# Reshaping a minibinder against an HxlR-type protein

Our target was an HTH hxlR-type domain-containing protein from Alphaproteobacteria.

Target sequence: MVSNAIELDRTRVLLDILSDRWTVPALGALCDSGGAARFNALRRALPAVSQKSLAACLRRLEMNGLVERHVFTKGRLAVEYRVTQLGHSIEAPVLALVAWSEQFGDQVDAARSRYREDALTA

Starting binder: QGLFRTPQFKEAQRAFMEPMLEVRAEIEAEGEEAEEEEEASATGPLGLRYLLTFLDLLAPARAQ

Co-folded model of the target and the binder:
């Protein structure tokens, strides 16, 4: 959730969006459904998410421009949630975080271990 | 296609959701106040911990 009291720069906005328990799973479920799904289809795809939490997550995704609500009238009222182009763009930074961690994480761990050893013997 | 449609992502999502099913059931049994507390923890610093957990599940398996 983005706080109304906080003025965000561009980098912080991405981190705030990603620092949400349900953002990545919900975008994943939508993409697995061809980029759009109704609320109850999302509930079935995300059984660990309560109805209240899913509704709140979708509201946050809509507020951030990653998802849009689309209302259809096909003899009865129907609502779908669809991933926007901006929503799809989140895949790249997620992949980049994983890739960097896989490539360089051991180097960081080694540096941390050396620092602790040096501090103990200094 | 994109990362979200890969089998690796689908497996990570399953692994992320599976342990939360039991937590979800406990929260429902405890009532509306527990659900509001759980939702309030979905974002911010705790949301970051969940993101990191999901990223760990996306990483390829390592040798034993």
């Amino acid at each position: 959730m983005v706080s109304n009291a906080i003025e965000l720069d561009r980098t912080r906005v991405l981190l705030d969006i990603l620092s949400d328990r349900w953002t990545v799973p919900a975008l994943g479920a939508l993409c697995d459904s061809g980029g759009a799904a109704r609320f109850n289809a999302l509930r079935r795809a995300l059984p660990a998410v309560s109805q209240k939490s899913l509704a709140a997550c979708l509201r946050r995704l809509e507020m951030n421009g990653l998802v849009e609500r689309h209302v259809f009238t096909k003899g009865r009222l129907a609502v779908e949630y669809r991933v926007t182009q901006l929503g799809h763009s989140i895949e790249a930074p997620v992949l980049a975080l994983v890739a960097w961690s896989e490539q360089f994480g051991d180097q960081v761990d080694a540096a941390r271990s050396r620092y602790r050893e040096d501090a103990l013997t200094a | 296609q994109g990362l979200f449609r890969t089998p690796q992502f689908k497996e990570a999502q399953r692994a992320f959701m599976e342990p939360m099913l039991e937590v979800r059931a406990e929260i429902e049994a405890e009532g509306e106040e527990a659900e509001e507390e759980e939702e309030a923890s979905a974002t911010g610093p705790l949301g970051l911990r969940y993101l990191l957990t999901f990223l760990d599940l996306l990483a390829p398996a390592r040798a034993q």

Every structure and every effect on binding described here came from computer prediction, not from measurement at the bench.

## The second helix and its neighbours

Let's begin with the binder mutant p.Gly2Ser + p.Glu39Val + p.Leu48Ala. Gly2 and Leu48 only grazed target Glu91 and Ser19, respectively, while Glu39, in the second helix, hydrogen-bonded to target Ser53 and formed a salt bridge with target Arg60.

With these changes, the complex was predicted to be less stable, so the starting design remained the running best. No reliable binding pose emerged. Valine could not have kept glutamate's polar contacts, although the other changes may also have mattered.

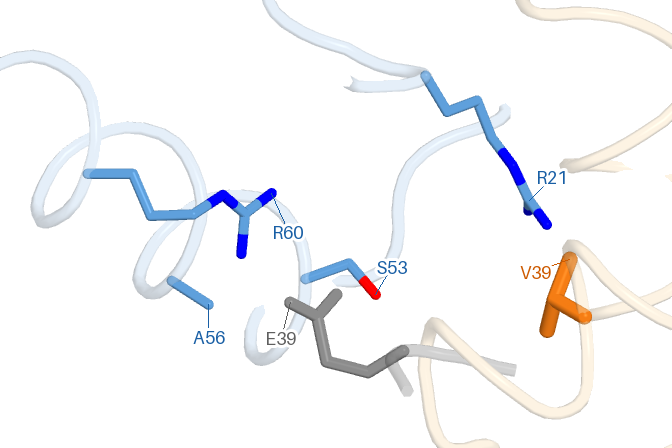
Here p.Glu39Val is overlaid on the earlier pose, with the old side chain gray, the new one orange, and target Arg21, Ser53, Ala56 and Arg60 blue. These views use one predicted model apiece and draw its polar contacts as dashes; the description keeps to bonds found in a majority of the models.

Next came p.Phe16Asp + p.Arg24Asn + p.Glu39Asp + p.Leu51Pro. In the first helix, Phe16 rested against target Trp22 and Pro25, and Arg24 against target Ala48, Val49 and Ser50, near the target's like-charged Arg43. Glu39 held its polar partners, and Leu51, in the third helix, touched target Leu18.

As a result of these changes, predicted affinity decreased, and the binder's placement became uncertain. A charge replacing an aromatic contact and a proline within a helix were both plausible causes.

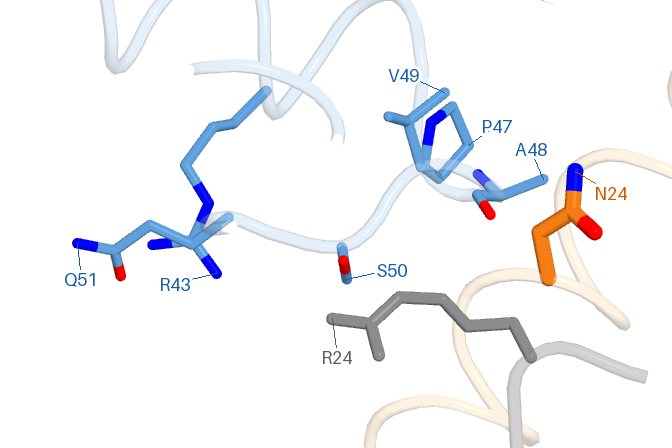
The change p.Arg24Asn is superimposed on the earlier pose near target Arg43, Ala48, Val49 and Ser50.

The mutant p.Arg24Glu + p.Glu39Asp + p.Gly44Asp + p.Leu48Ser revisited Arg24 and Glu39, together with loop residue Gly44 and third-helix Leu48, which both brushed target Ser19.

Its computed affinity trailed that of the running best, and it found no dependable pose. Glutamate might have suited nearby target Arg43, but any benefit was perhaps outweighed by shortening Glu39 or losing glycine's flexibility.

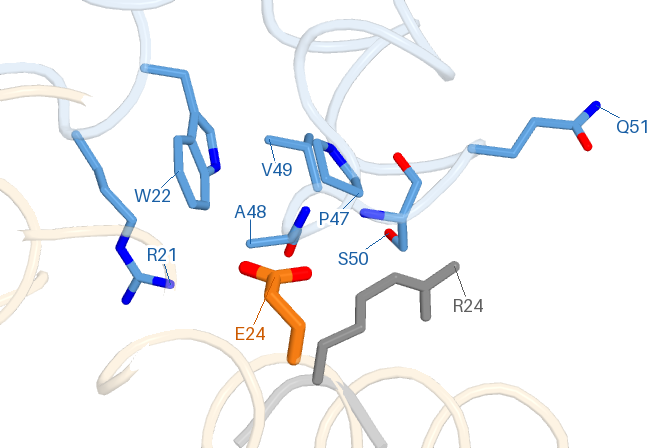
The change p.Arg24Glu is shown on the earlier pose beside target Pro47, Ala48, Val49 and Ser50.

## The N-terminal loop and first helix

Now consider p.Phe4Ile + p.Glu35Arg + p.Glu39Lys + p.Tyr50His. Phe4, in the opening loop, nestled among target Leu27, Gly28, Cys31 and Glu91. Glu35 skimmed target Lys52, Glu39 paired with target Arg60, and Tyr50 lay against target Arg21 and hydrogen-bonded to it.

The predicted verdict was reduced binding, with no trustworthy arrangement to inspect. Positive charges facing a basic patch may have been repelled, though that effect could not be separated from the aromatic replacements.

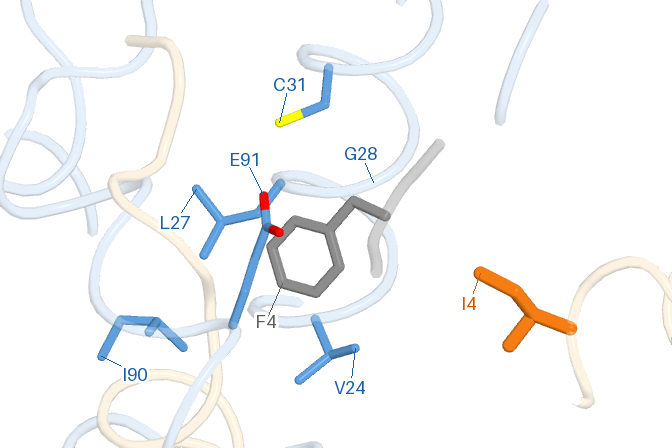
The change p.Phe4Ile is overlaid on the earlier pose among target Leu27, Gly28, Cys31 and Glu91.

The single change p.Phe4Leu replaced only the ring lying against target Leu27, Gly28, Cys31 and Glu91.

For binding to the target, it was predicted to be detrimental, and the pose was left unresolved. Since leucine is also hydrophobic, this site probably needed phenylalanine's size or flat shape, which isoleucine had lacked too.

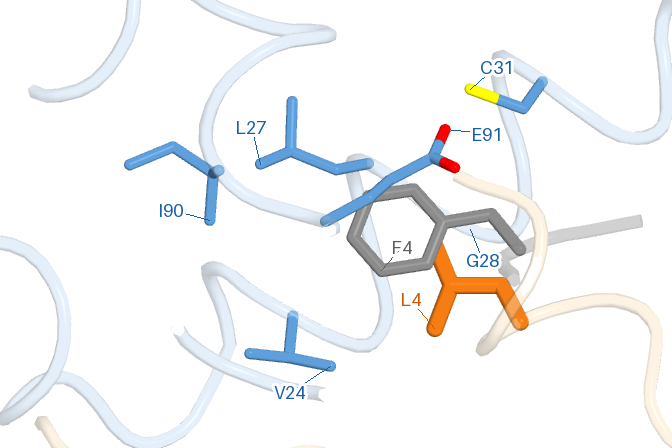
The change p.Phe4Leu is superimposed on the earlier pose among target Leu27, Gly28, Cys31 and Glu91.

In the first helix came p.Phe9Arg + p.Lys10Arg + p.Leu21Phe. Phe9 covered target Val24 and Gly28, Lys10 formed a salt bridge with target Asp32, and Leu21 met target Pro47 and Ala48.

Once the binder acquired these changes, the modelled complex was less stable and its geometry uncertain. Arginine at position 10 preserved the charge, so suspicion fell more on the charge introduced at 9 or the bulk added at 21.

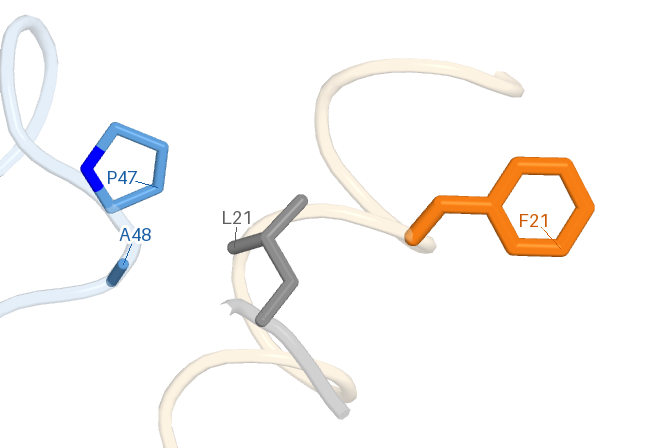
The change p.Leu21Phe appears on the earlier pose beside target Pro47 and Ala48.

## Around target Leu18 and Arg21

The next mutant was p.Ser41Thr + p.Leu46Glu + p.Leu51Met. Ser41 hydrogen-bonded to target Arg21, binder Leu46 had no lasting target contact, and Leu51 leaned on target Leu18.

As a result, predicted affinity increased, and this mutant became the running best. Thr41 and Met51 kept their predecessors' contacts, and Glu46 stayed free. Elsewhere, Glu37 gained a salt bridge with target Arg21, Met17 reached target Val49, and Glu35 met target Ser50. Tyr50 lost its hydrogen bond, while Phe16 and Arg24 lost packing against target Trp22 and Ala48, respectively. The interface apparently resettled, but no single change could claim the credit.

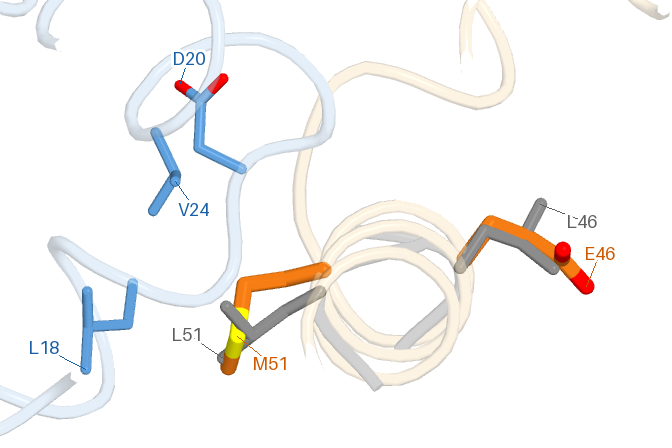
The changes p.Leu51Met + p.Leu46Glu are shown with target Leu18, Asp20 and Val24.

On that background came p.Glu38Leu + p.Glu39Tyr + p.Leu48Lys. By now Glu38 hydrogen-bonded to target Ser50 and Ser53, Glu39 formed a salt bridge with target Lys52, and Leu48 rested on target Ser19.

The expected affinity trailed that of the running best by a wide margin, and no convincing pose appeared. Removing acidic groups from a surface of serines and lysine was a likely cause, though Lys48 may have contributed.

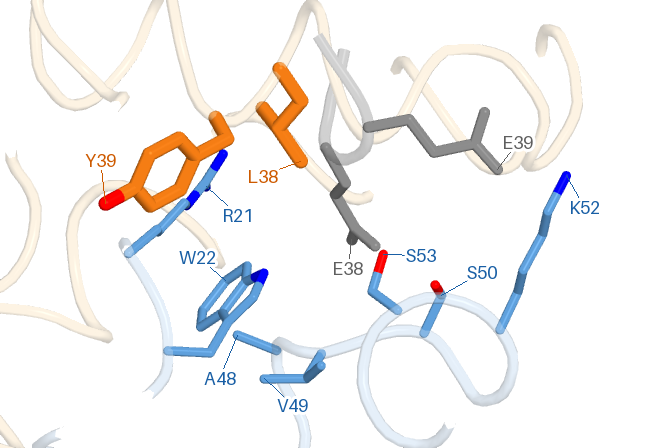
The changes p.Glu38Leu + p.Glu39Tyr are overlaid on the earlier pose near target Trp22, Ser50, Lys52 and Ser53.

## The binder's tip and the surface around target Pro25

At the very tip, p.Gln1Pro replaced a residue with no persistent target contact.

The computed verdict was essentially unchanged binding, and the change was not kept. Pro1 was equally unengaged, as one might expect of a loose end. Arg24 gained a hydrogen bond to the backbone of target Pro47, without evident benefit.

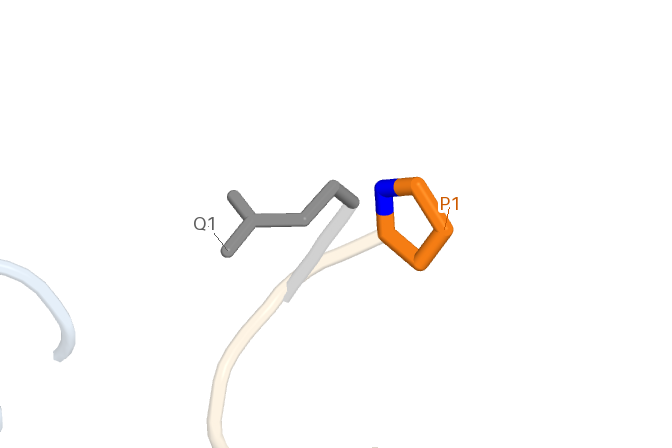
The change p.Gln1Pro is shown, with no target residue close enough to draw.

Then came p.Gln13Phe + p.Glu39Asp + p.Arg62Met. Gln13 lay against target Pro25, Glu39 paired with target Lys52, and Arg62 just reached target Asp106.

For binding, the combination was predicted to be strongly detrimental, and the binder could not be placed reliably. Phenylalanine may have crowded the surface, or aspartate fallen short of the lysine. Every mutant altering Glu39 had fared worse, but none had altered it alone.

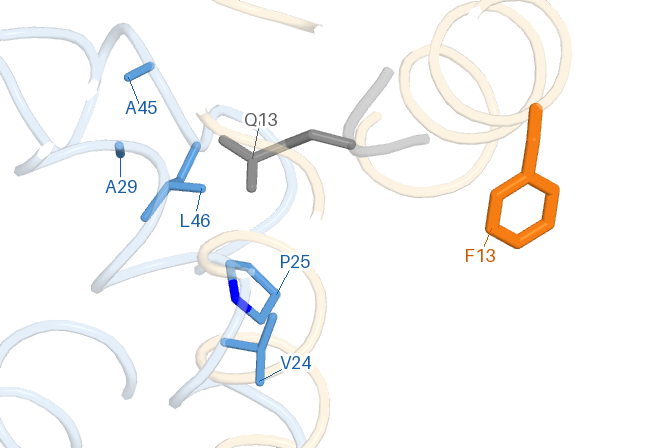
The change p.Gln13Phe is superimposed on the earlier pose near target Val24, Pro25, Ala29 and Leu46.

## The third helix and target Arg21

The change p.Leu55Tyr replaced a third-helix leucine that sat against target Leu97 and Val98.

With tyrosine there, the complex was predicted to be less stable. Tyr55 touched target Val94 and Leu97 instead. The backbone hydrogen bond to target Ser19 passed from Gly44 to Leu48, and Met17 lost target Val49. The larger, more polar ring seemingly nudged the binder out of its fit.

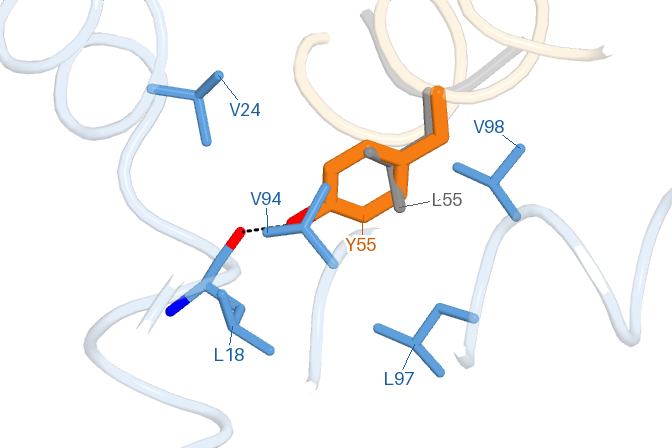
The change p.Leu55Tyr is shown among target Leu18, Val24, Val94, Leu97 and Val98.

Next, p.Ala42Arg altered the end of the second helix, where Ala42 shared a backbone-to-backbone hydrogen bond with target Arg21.

As a result, modelled affinity decreased, and no clear pose remained. Arginine could in principle have made the same backbone bond, so its bulk or its charge, near target Arg21 and Arg60, was the likelier problem.

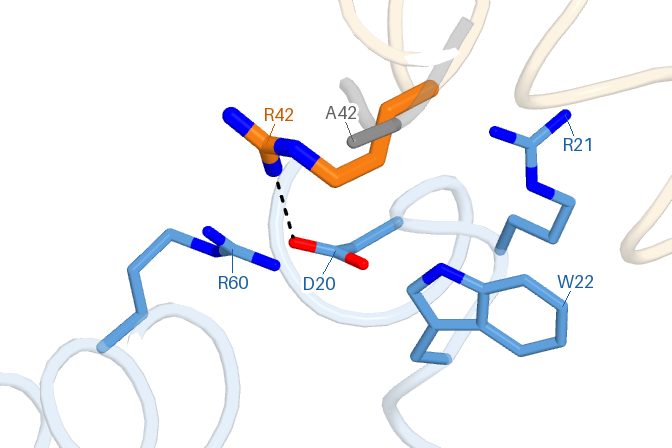
The change p.Ala42Arg appears beside target Asp20, Arg21, Trp22 and Arg60.

## Along the first helix

Now take p.Arg5Lys + p.Met20Gln + p.Glu37Val + p.Phe54Ile. Arg5 touched target Cys31, and Met20 lay against target Arg21, Trp22 and Ala48. Glu37 formed a salt bridge with target Arg21, while Phe54 covered target Val24 and Pro25.

The predicted affinity fell far behind that of the running best, with no credible pose. Losing a salt bridge while disturbing hydrophobic packing could have explained it, but the individual costs were unknown.

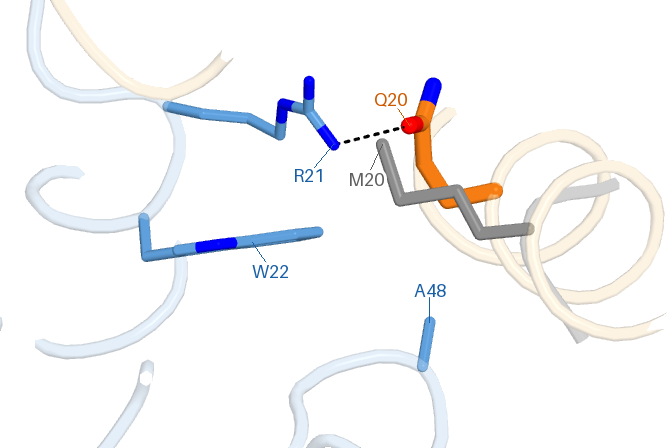
The change p.Met20Gln is shown with target Arg21, Trp22 and Ala48.

The single change p.Pro19Glu replaced a first-helix proline that made no sustained contact with the target.

The predicted verdict was greatly improved binding, and this became the running best. Glu19 had no regular target partner either, but Phe16 and Glu38 gained packing against target Trp22. Met17 reached target Pro47 as Leu21 left it, and Met20 lost target Arg21. Proline lacks the backbone hydrogen that helps hold a helix together, so replacing it probably let the helix present its binding face better.

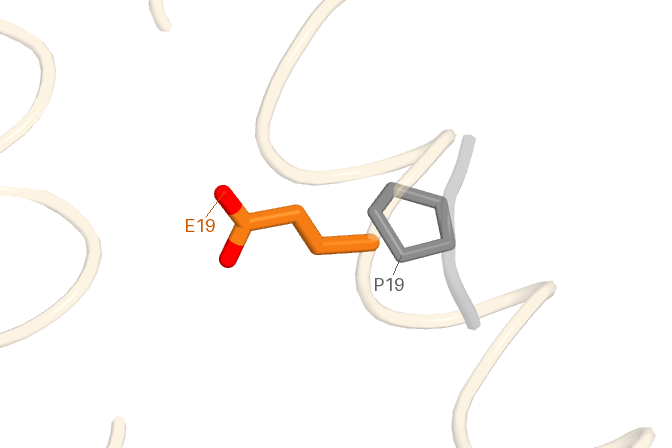
The change p.Pro19Glu is shown, with no target residue near enough to include.

Onto that design went p.Gln8Glu + p.Glu11Gln + p.Ala40Arg + p.Pro60Lys, spread across all three helices. None of the old residues consistently touched the target at this stage.

For binding, the set was predicted to be beneficial, and it was carried forward. The new side chains made no steady contacts either. However, Phe4 reached target Val24, and Arg62 formed a salt bridge with target Glu102 as Ala59 lost its contact there. Removing another helical proline might have repositioned the binder's tail, though that change was not tested alone.

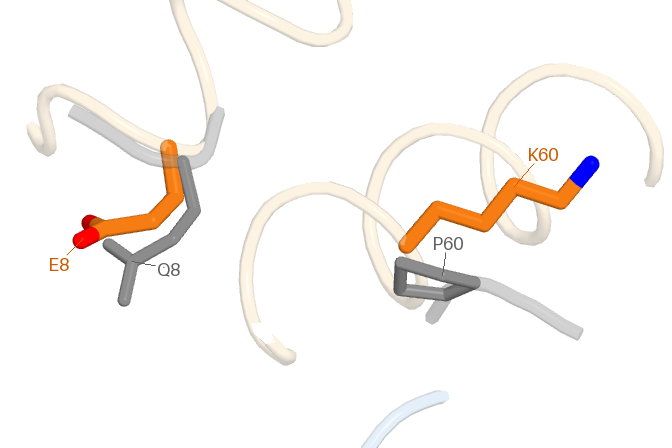
The changes p.Pro60Lys + p.Gln8Glu are shown, with no target residue within drawing distance.

The mutant p.Phe9Ala + p.Met17Ser + p.Glu35Asp + p.Leu58Ala shortened four side chains. Phe9 had covered target Val24 and Gly28, and Met17 had spanned target Leu46 through Val49. Glu35 had touched target Ser50, and Leu58 target Val98.

With these changes, the complex was expected to be far less stable, and its arrangement was unclear. Stripping hydrophobic packing from several sites at once was the probable reason.

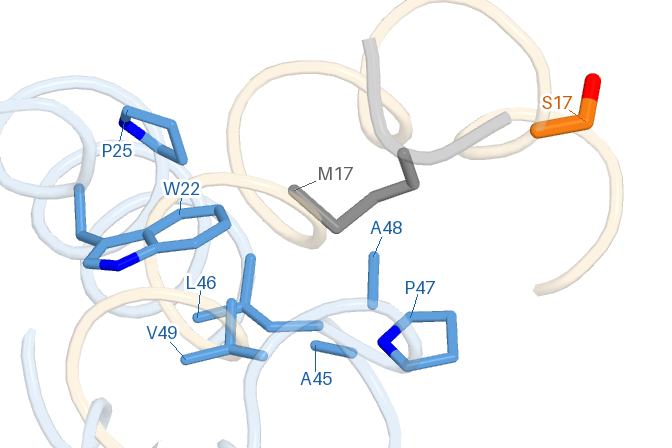
The change p.Met17Ser is overlaid on the earlier pose near target Trp22, Leu46, Pro47, Ala48 and Val49.

## The whole interface

The overall best carried p.Gln8Glu + p.Glu11Gln + p.Pro19Glu + p.Ala40Arg + p.Ser41Thr + p.Leu46Glu + p.Leu51Met + p.Pro60Lys. Its interface was confidently modelled, and its predicted binding far surpassed the starting design's.

Final binder: QGLFRTPEFKQAQRAFMEEMLEVRAEIEAEGEEAEEEEERTATGPEGLRYMLTFLDLLAKARAQ

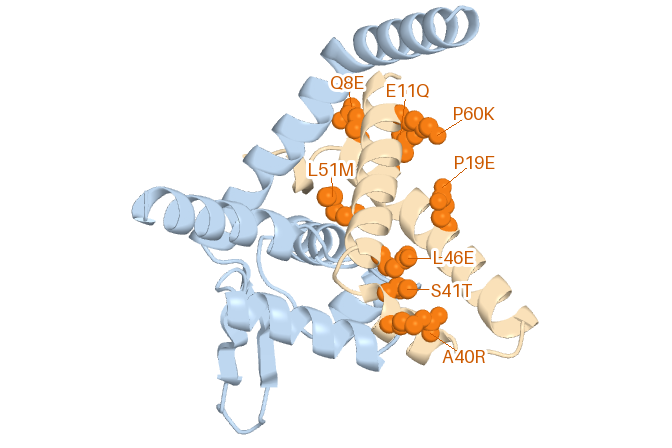
The final complex shows the target in pale blue and the binder in pale orange, with side chains that differ from the start as orange spheres.

So what did this target want? The predictions favored broad hydrophobic coverage: binder Phe4 beside target Leu27 and Cys31; binder Phe9, Phe16 and Phe54 across target Trp22, Val24 and Pro25; Met17 on the target's loop around Ala48; and binder Leu55 and Leu58 against target Val98. Single changes supported phenylalanine over leucine at 4, and leucine over tyrosine at 55. The rest relied on contacts and combined changes.

They also favored an acidic second helix, with Glu37 facing target Arg21, Glu38 bonding to target Ser50 and Ser53, and Glu39 facing target Lys52. Nearby, small Ala42 suited the close approach of the two backbones.

The things to avoid were arginine at 42, combinations that trimmed the hydrophobic anchors or removed those acids, and proline in the middle of the first helix. The largest predicted gain came from putting helix-compatible glutamate there, at position 19, which made no steady contact with the target.